Mutating a nanobody against a transposase zinc-finger protein

The target is the transposase IS204/IS1001/IS1096/IS1165 zinc-finger domain-containing protein: MPAISYRGRAHPYLENKIPTLDDADGLGQFVRAGCGRCKTIRFHRPAEIRELIGQNIHILHLQGRFRCDQCGAKEYMTVEFKTLLAREIPGLVVRELVEVQWVKKPLWRDRRL

The starting nanobody, numbered sequentially along its chain: QVQLVESGGGLVQAGGSLRLSCAASESLDSNFAVGWFRQAPGPEREFVATISWGGGSTYYRNSVKGRFTISRDNAKNTVYLQMNNMKPEDTAVYYCAARGPISLNSGRSDAYWGQGTQVTVSS

The predicted pose of the binder on its target:
């Protein structure tokens, strides 16, 4: 069966085997998110993304959950589950989730007396 | 700033149906994901269903697949959760939530939550 194409790339996943964050975590993979225009690359642990968004999302939908806040262009976003070689791990910078904060925000209305 | 208002909760008999609504105070960016979480007495909120604001892609907790349907009405800025064949285990406070994308540079991912609506499934 032909591979499912994902955002113009050859996609290795069959329709019934689309990997999720939990699958990537179980395989020791990282989430690699980047902007091809700004050359920004971030590595995340799948379990921490899972914790943040509160759902076990498939890779095909995960790309839409990231945005480049430097250029804002959506078409250069790439997100993949990446298996790194043992030699690639030392020195790797991983963006860790430290905490999720609750922030109260006031809502005001002007009223003329 | 986006406010989310839930409605449609209440008491229903096992096997019955209930439809929840979540109205957003303004149109959301297509990159938002909007959905439902629930909390029964005890531990943390659990994911129920989500729909992408712009694309309509849906995602369900396994235990509700085939019974619950999430949908979106673009003209009304509203997300619905149709809950059929309800079971006592579905009893919970249901929260609507909208979460923006994770920013590559800042790391921000803002979320908005509704106040919750009680759903109780009897017998």
């Amino acid at each position: 069966m032909p591979a499912i194409s994902y955002r113009g790339r050859a996609h290795p996943y069959l329709e019934n085997k689309i990997p999720t964050l939990d699958d990537a975590d179980g395989l020791g993979q990282f989430v690699r998110a980047g902007c091809g225009r700004c050359k920004t690359i971030r590595f995340h642990r799948p379990a921490e993304i899972r914790e943040l968004i509160g759902q076990n999302i498939h890779i095909l939908h995960l790309q839409g959950r990231f945005r480049c806040d430097q250029c804002g262009a959506k078409e250069y976003m790439t997100v993949e589950f990446k298996t790194l070689l043992a030699r690639e791990i030392p020195g790797l910078v991983v963006r860790e989730l430290v905490e999720v904060q609750w922030v109260k925000k006031p809502l005001w209305r002007d009223r003329r007396l | 700033q986006v406010q989310l208002v839930e409605s449609g909760g209440g008491l229903v008999q096992a096997g019955g149906s209930l439809r929840l609504s979540c109205a957003a105070s303004e149109s959301l960016d297509s990159n938002f994901a909007v959905g439902w979480f629930r909390q029964a007495p005890g531990p943390e909120r659990e994911f129920v269903a989500t729909i992408s604001w712009g694309g309509g892609s849906t995602y369900y907790r396994n235990s509700v697949k085939g019974r619950f349907t999430i949908s979106r009405d673009n003209a009304k800025n509203t997300v619905y959760l149709q809950m059929n064949n309800m079971k006592p285990e579905d009893t919970a406070v249901y929260y609507c939530a909208a979460r923006g994308p994770i920013s590559l540079n800042s790391g921000r991912s803002d979320a908005y939550w509704g106040q919750g609506t009680q759903v109780t499934v009897s017998s």

All structures and binding outcomes here are computed predictions, and none has been measured.

The first variant combines I102L, L104E and N105D in CDR3. Ile102 lies against the target's Ile49, Leu52 and Phe66, Leu104 fills a pocket including Cys35, Cys68 and Met77, and Asn105 hydrogen-bonds to Asp69. Together the mutations are predicted to impair binding severely. No reliable complex emerges, plausibly because one new carboxylate would be buried and the other would face target Asp69.

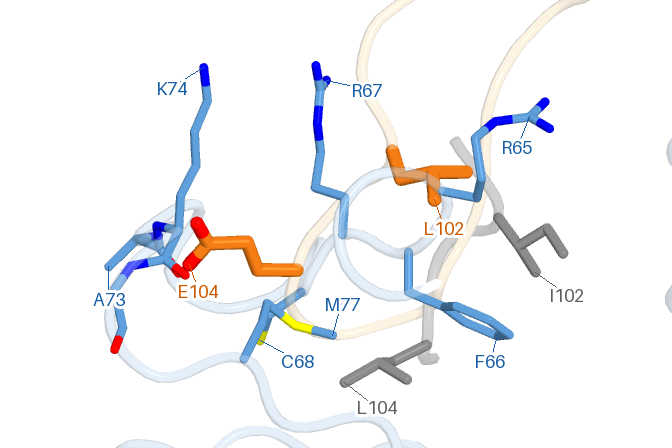
L104E and I102L overlaid on the earlier pose near target Phe66, Cys68 and Met77, with old side chains gray, new ones orange and target residues blue. Here and below, any dashes link polar atoms that lie close in one sampled model; the discussion ignores those that don't recur across predictions.

Next come R99M, S103H and S109I, also in CDR3. Arg99 contacts target Leu52 and Ile53 but sits near the like-charged Arg65, while Ser103 rests on Asp69 and Ser109 grazes Leu52. Predicted binding is essentially unchanged, so the starting sequence remains the working design. Ile109 now packs against Leu52, His103 stays on Asp69, and Met99 loses the arginine's hydrogen bond to the Leu52 backbone. Gains and losses may cancel.

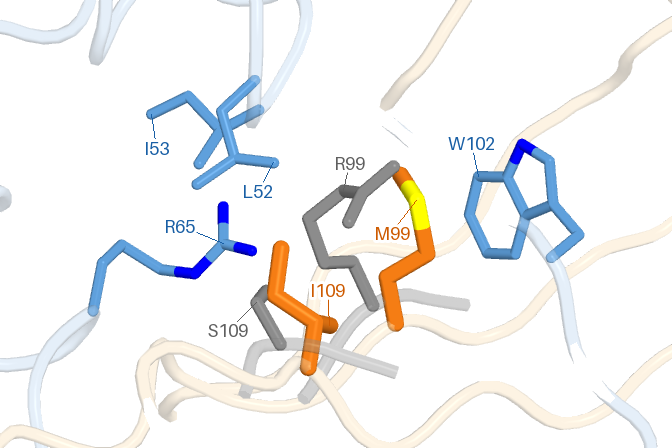
R99M and S109I with target Leu52, Ile53, Arg65 and Trp102.

In CDR1, D29N and N31D move a negative charge along the loop. Asp29 forms a salt bridge with target Arg67, whereas Asn31 only brushes Gly64, Arg67 and Lys74. This variant is expected to be a stronger binder and becomes the working design. Asn29 makes no lasting contact, but Asp31 pairs with both Arg67 and Lys74, suggesting that the acid is better placed for this basic patch.

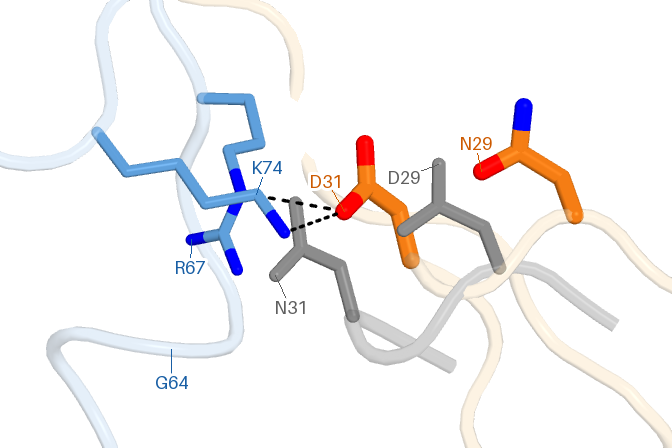
N31D and D29N with target Gly64, Arg67 and Lys74.

D31N alone then replaces the aspartate bridging target Arg67 and Lys74 with its amide. The prediction is a much weaker binder, with no dependable docking. Since positions 29 and 31 are now both neutral, the loop probably needs a negative charge here.

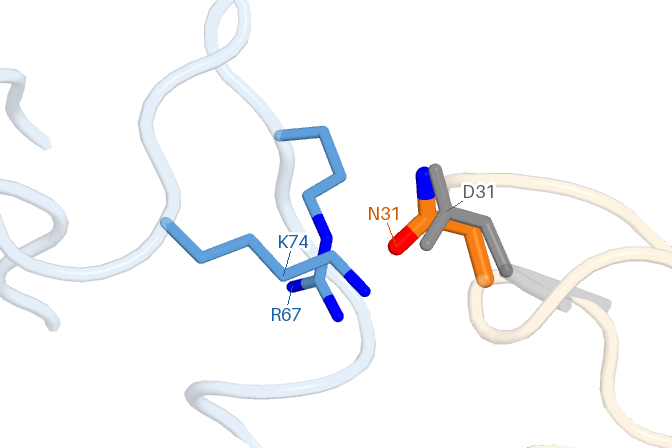
D31N superimposed on the earlier pose, beside target Arg67 and Lys74.

S103G, S106A and G107I alter CDR3, where Ser103 leans on target Asp69, Ser106 hydrogen-bonds to it and Gly107 skims Arg95. The set is predicted to impair binding greatly, and the nanobody's placement becomes uncertain. Losing the Ser106 hydroxyl could contribute, as could forcing a branched residue into a glycine's place in the loop.

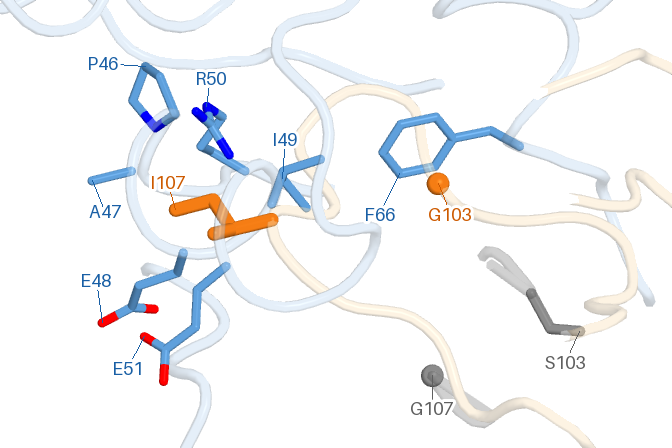
G107I and S103G laid onto the earlier pose, with target Ile49, Arg50 and Phe66.

A33D, G55D and P101L place a mutation in each CDR. The binder's Ala33 scarcely reaches target Arg65, Gly55 has no stable partner, and Pro101 sits against Arg65, Phe66 and Arg67. This combination is predicted to improve binding, and all three are carried forward. Asp33 gains a salt bridge to Arg65 and a hydrogen bond to His61, Leu101 contacts Arg65, Arg67 and Lys74, and Asp55 stays free. The binder's Asp31 loses its Arg67 bridge but gains a backbone bond to Arg65. Charge pairing at Asp33 is an attractive explanation, though it is not tested alone.

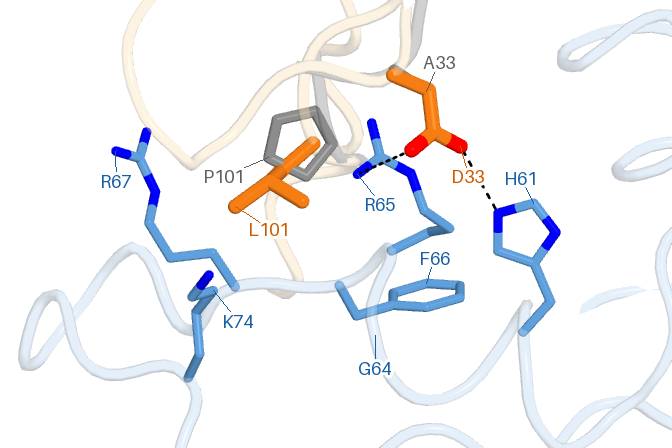
P101L and A33D among target His61, Arg65, Arg67 and Lys74.

The next variant pairs S57R in CDR2 with R99F. Ser57 lightly touches target Arg7, while Arg99 hydrogen-bonds to Ile53, Gln55 and, through its backbone, Arg65. A far weaker binder is expected. Arg57 merely grazes target Leu60, and Phe99 hardly engages Ile53 or Arg65. Methionine at 99 was tolerated in an earlier combination, so the rigid ring or the added charge at 57 may matter more than losing arginine.

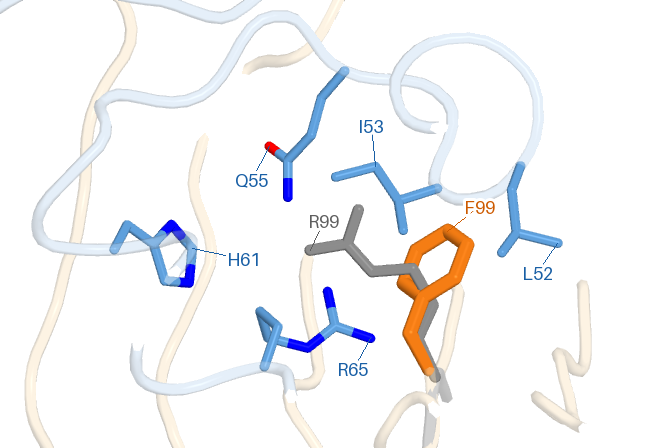
R99F with target Ile53, Gln55 and Arg65.

I102P changes a residue whose side chain nestles among target Leu52, Ile53 and Phe66 and whose backbone pairs with those of Arg65 and Arg67. It is predicted to impair binding drastically, leaving no credible pose. Proline lacks an amide hydrogen and restricts the chain, so it probably disrupts the backbone pairing as well as the packing.

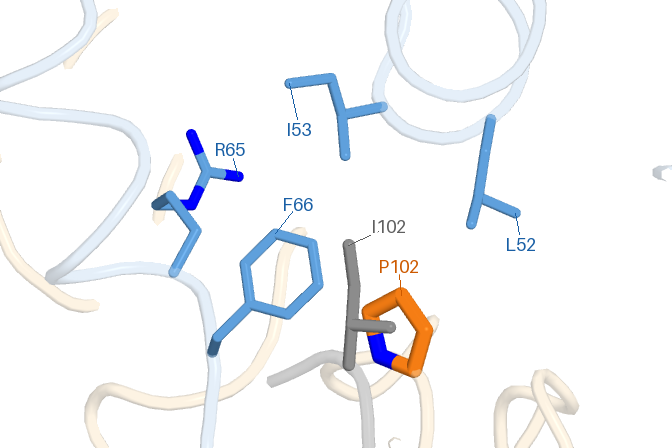
I102P beside target Leu52, Ile53, Arg65 and Phe66.

With D31F, an aromatic ring replaces the aspartate that bridges to target Lys74 and bonds through its backbone to Arg65. The variant is expected to be a much weaker binder. Phe31 finds no steady partner, and although the neighboring Phe32 settles onto target Gly64 and Arg65, that packing apparently cannot replace the polar contacts.

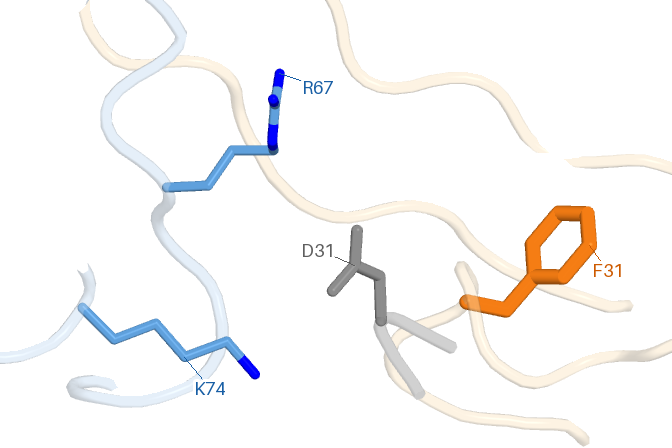
D31F near target Arg67 and Lys74.

S103Y enlarges the CDR3 serine that rests on target Asp69. The mutation is predicted to improve binding and joins the working design. Tyr103 reaches Arg67 as well as Asp69, probably helping by offering the arginine a broad surface to lie against. Meanwhile the binder's Asp31 switches its salt bridge from Lys74 to Arg67, and Asn105 gains a hydrogen bond to target Thr40.

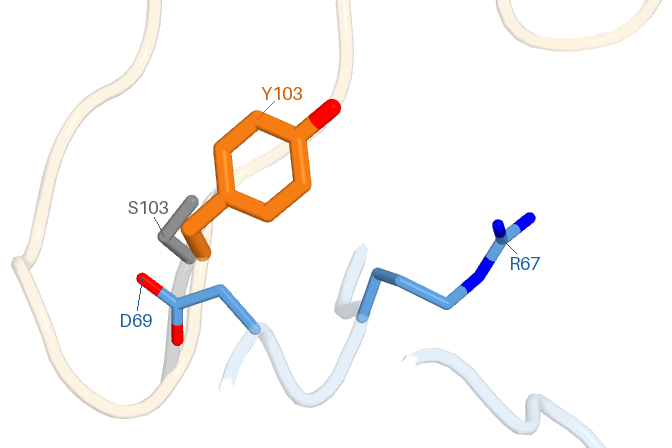
S103Y with target Arg67 and Asp69.

D31N returns in this new background, where Asp31 pairs with target Arg67 and its backbone bonds to Arg65. A weaker binder is expected. Asn31 keeps only a glancing contact with Arg65, again pointing to the value of the charge. The penalty is smaller than before, perhaps because the mutations adopted since then help hold the complex together.

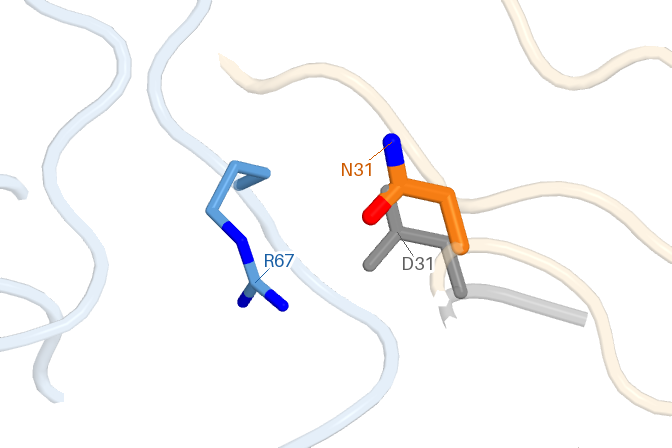
D31N next to target Arg67.

G100E, I102Y and N105L all fall in CDR3. The Gly100 backbone bonds to target Arg65, Ile102 occupies the hydrophobic patch around Phe66, and Asn105 hydrogen-bonds with Thr40, Asp69, Gln70 and Arg95. These mutations are predicted to impair binding severely. No trustworthy arrangement is found, and crowding at 100 and 102 or lost polar bonds at 105 could each be responsible.

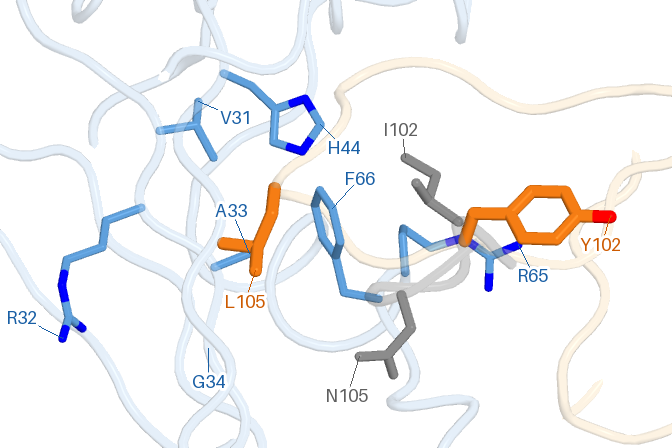
N105L and I102Y overlaid on the earlier pose, with target Ala33, His44, Arg65 and Phe66.

F32N replaces a CDR1 phenylalanine that makes only marginal contact with target Arg65. The result is expected to be a far weaker binder. Asn32 has no persistent contact, and the binder's Asp31 and Arg99 both lose their backbone bonds to Arg65. The ring's own target contact cannot explain so large an effect; it may instead brace the loops from within.

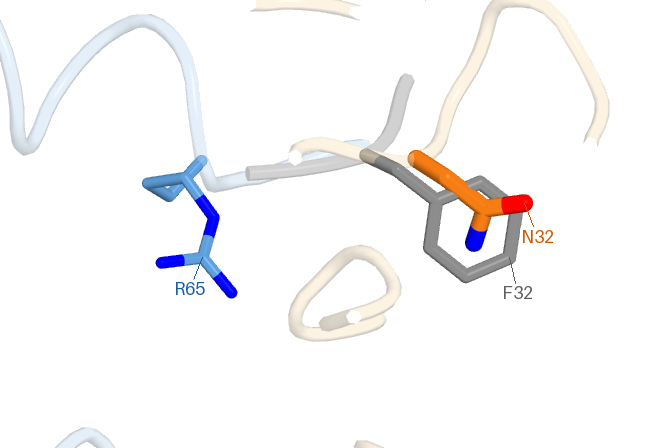
F32N alongside target Arg65.

Another variant carries D33N, L101R and I102N. Asp33 engages target His61 and Arg65, Leu101 lies along Arg65 and Arg67, and Ile102 covers Leu52, Ile53 and Phe66. Binding is predicted to be greatly impaired, and the nanobody docks differently. Asn33 bonds to the Ile53 backbone, Arg101 brings positive charge up against Arg65, and Asn102 is nearly disengaged. Both charge matching and hydrophobic fit appear to suffer.

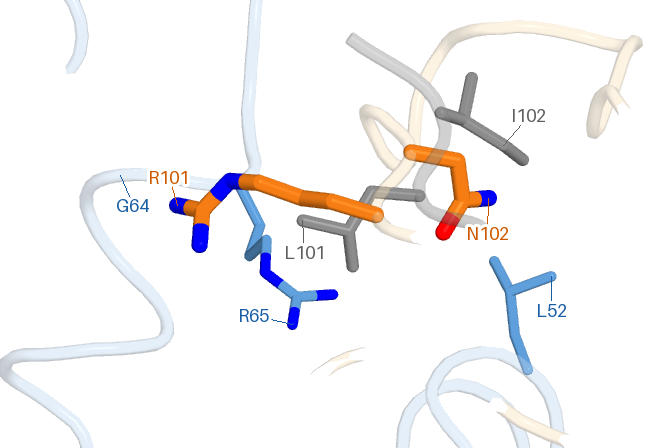
I102N and L101R near target Leu52, Gly64 and Arg65, with the old binder laid onto the new pose.

In CDR2, T50Q lengthens a threonine that just reaches target Gln55. It is predicted to impair binding, even though Gln50 forms hydrogen bonds to target Gln55 and His61. The contacts do not account for this, although ordering and desolvating a longer polar side chain may cost more than the bonds return.

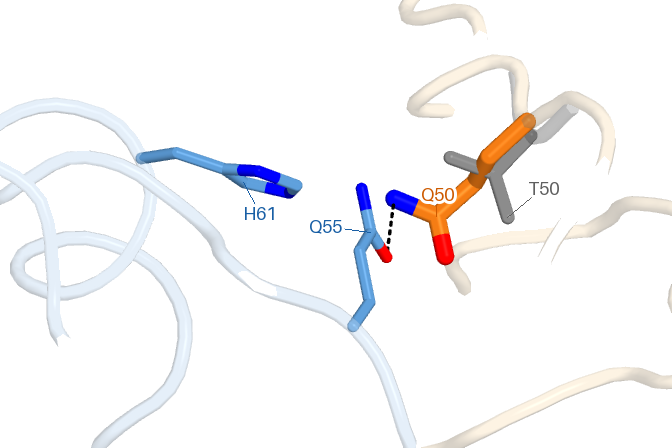
T50Q with target Gln55 and His61.

L101V and N105H change the leucine lying on target Arg65 and Arg67 and the asparagine bonded to Thr40, Asp69, Gln70 and Arg95. The variant is expected to bind about as well as the working design and is not adopted. Val101 keeps both arginine contacts and adds Phe66, while His105 bonds to the same partners as the asparagine. Each replacement seems to preserve the chemistry its site needs.

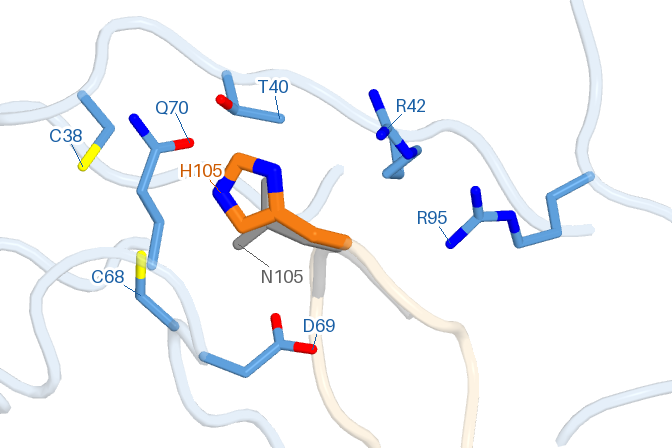
N105H among target Thr40, Asp69, Gln70 and Arg95.

S57T is then combined with I102P. Ser57 has no consistent target contact, whereas Ile102 packs against the target's Leu52, Ile53 and Phe66 and pairs with its backbone. A much weaker binder is predicted, without a well-defined complex. Proline alone had this effect earlier, so it is the likely cause.

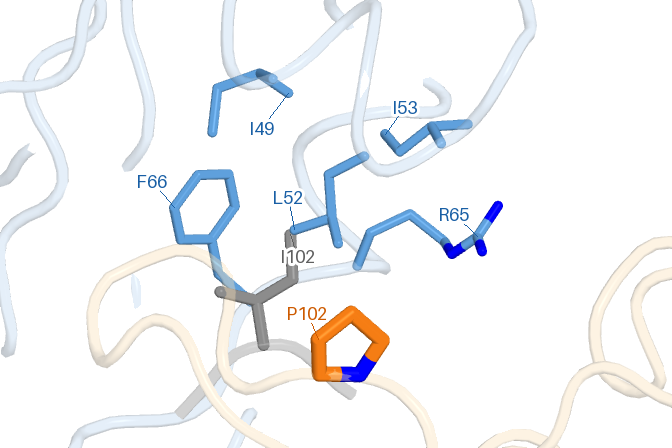
I102P with target Ile49, Leu52, Ile53, Arg65 and Phe66.

S57A, L104Y and S106G involve that same free serine, the leucine enclosed by target Ala33, Gly34, Cys35, Thr40, Arg42 and Cys68, and the serine bonded to Asp69. They are predicted to impair binding heavily, and no convincing pose remains. Tyrosine may be too large for the pocket, while glycine removes a hydroxyl and could loosen the loop.

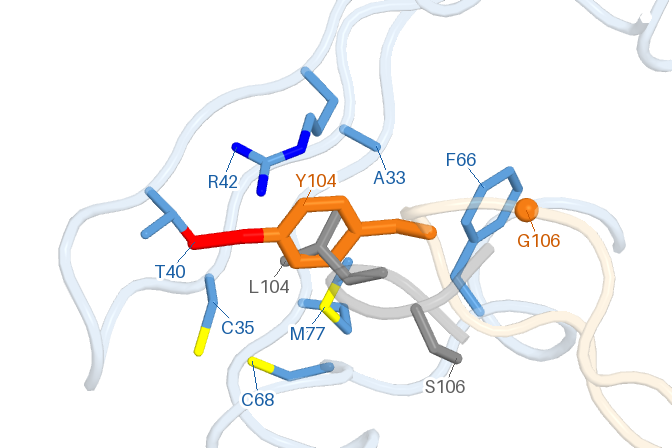
L104Y and S106G with target Ala33, Cys35, Thr40, Arg42 and Cys68.

In D33S, G100S and S109T, the original Asp33 and Gly100 both hold target Arg65, by a salt bridge and a backbone bond respectively, and Ser109 touches Leu52. This variant is expected to be a far weaker binder, and it cannot be placed with confidence. Since isoleucine at 109 was tolerated in another combination, disruption around Arg65 seems the likelier reason.

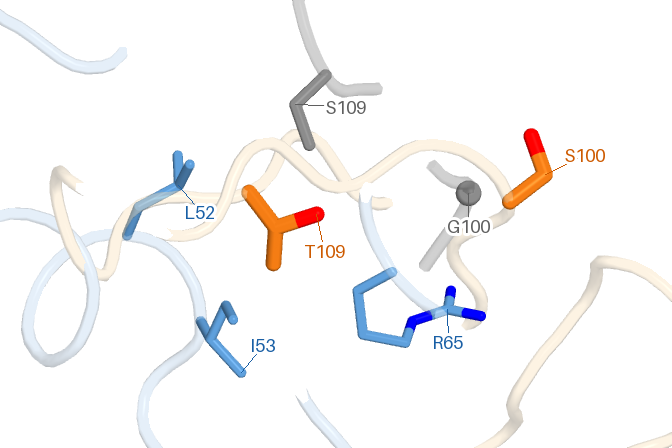
S109T and G100S superimposed on the earlier pose, near target Leu52, Ile53 and Arg65.

The best design overall carries D29N, N31D, A33D, G55D, P101L and S103Y, and is expected to be a far stronger binder than the starting nanobody, with a confidently modelled interface: QVQLVESGGGLVQAGGSLRLSCAASESLNSDFDVGWFRQAPGPEREFVATISWGDGSTYYRNSVKGRFTISRDNAKNTVYLQMNNMKPEDTAVYYCAARGLIYLNSGRSDAYWGQGTQVTVSS

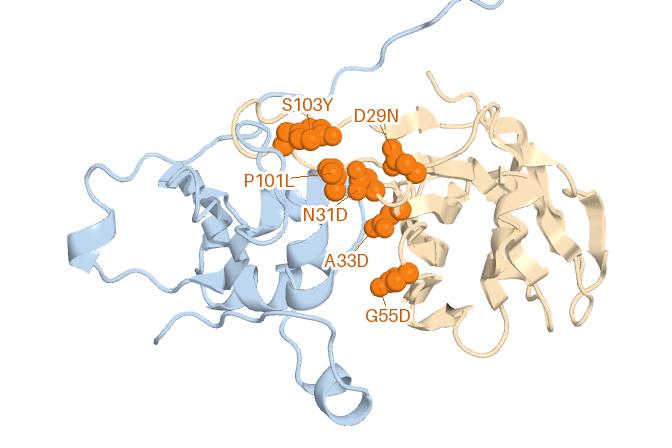
The whole final complex, with the target pale blue, the binder pale orange and side chains that differ from the start as orange spheres.

The predictions favor a binder that meets the target's basic patch of Arg65, Arg67 and Lys74 with acids from CDR1. Aspartate at binder position 31 has the clearest support, while aspartate at 33 looks useful but was only changed alongside other positions. Between them, Phe32 is worth keeping, probably as structural support.

In CDR3, they favor Ile102 on the target's hydrophobic patch and Leu104 in its cysteine-lined pocket, both pairing with the target backbone. Around these, the modelled interface suits glycine at 100, an aliphatic residue at 101, tyrosine at 103, and hydrogen-bonding side chains near target Asp69, namely asparagine or histidine at 105 and serine at 106. The binder's Phe37, Phe47, Tyr59 and Trp113 add aromatic packing but were never varied.

The predictions argue against neutralizing position 31, placing proline at 102 or extending position 50 to glutamine. Less directly, the combined mutations also disfavor polar or bulky aromatic residues at 102, charged or oversized ones at 104, a base facing target Arg65 and an acid facing target Asp69.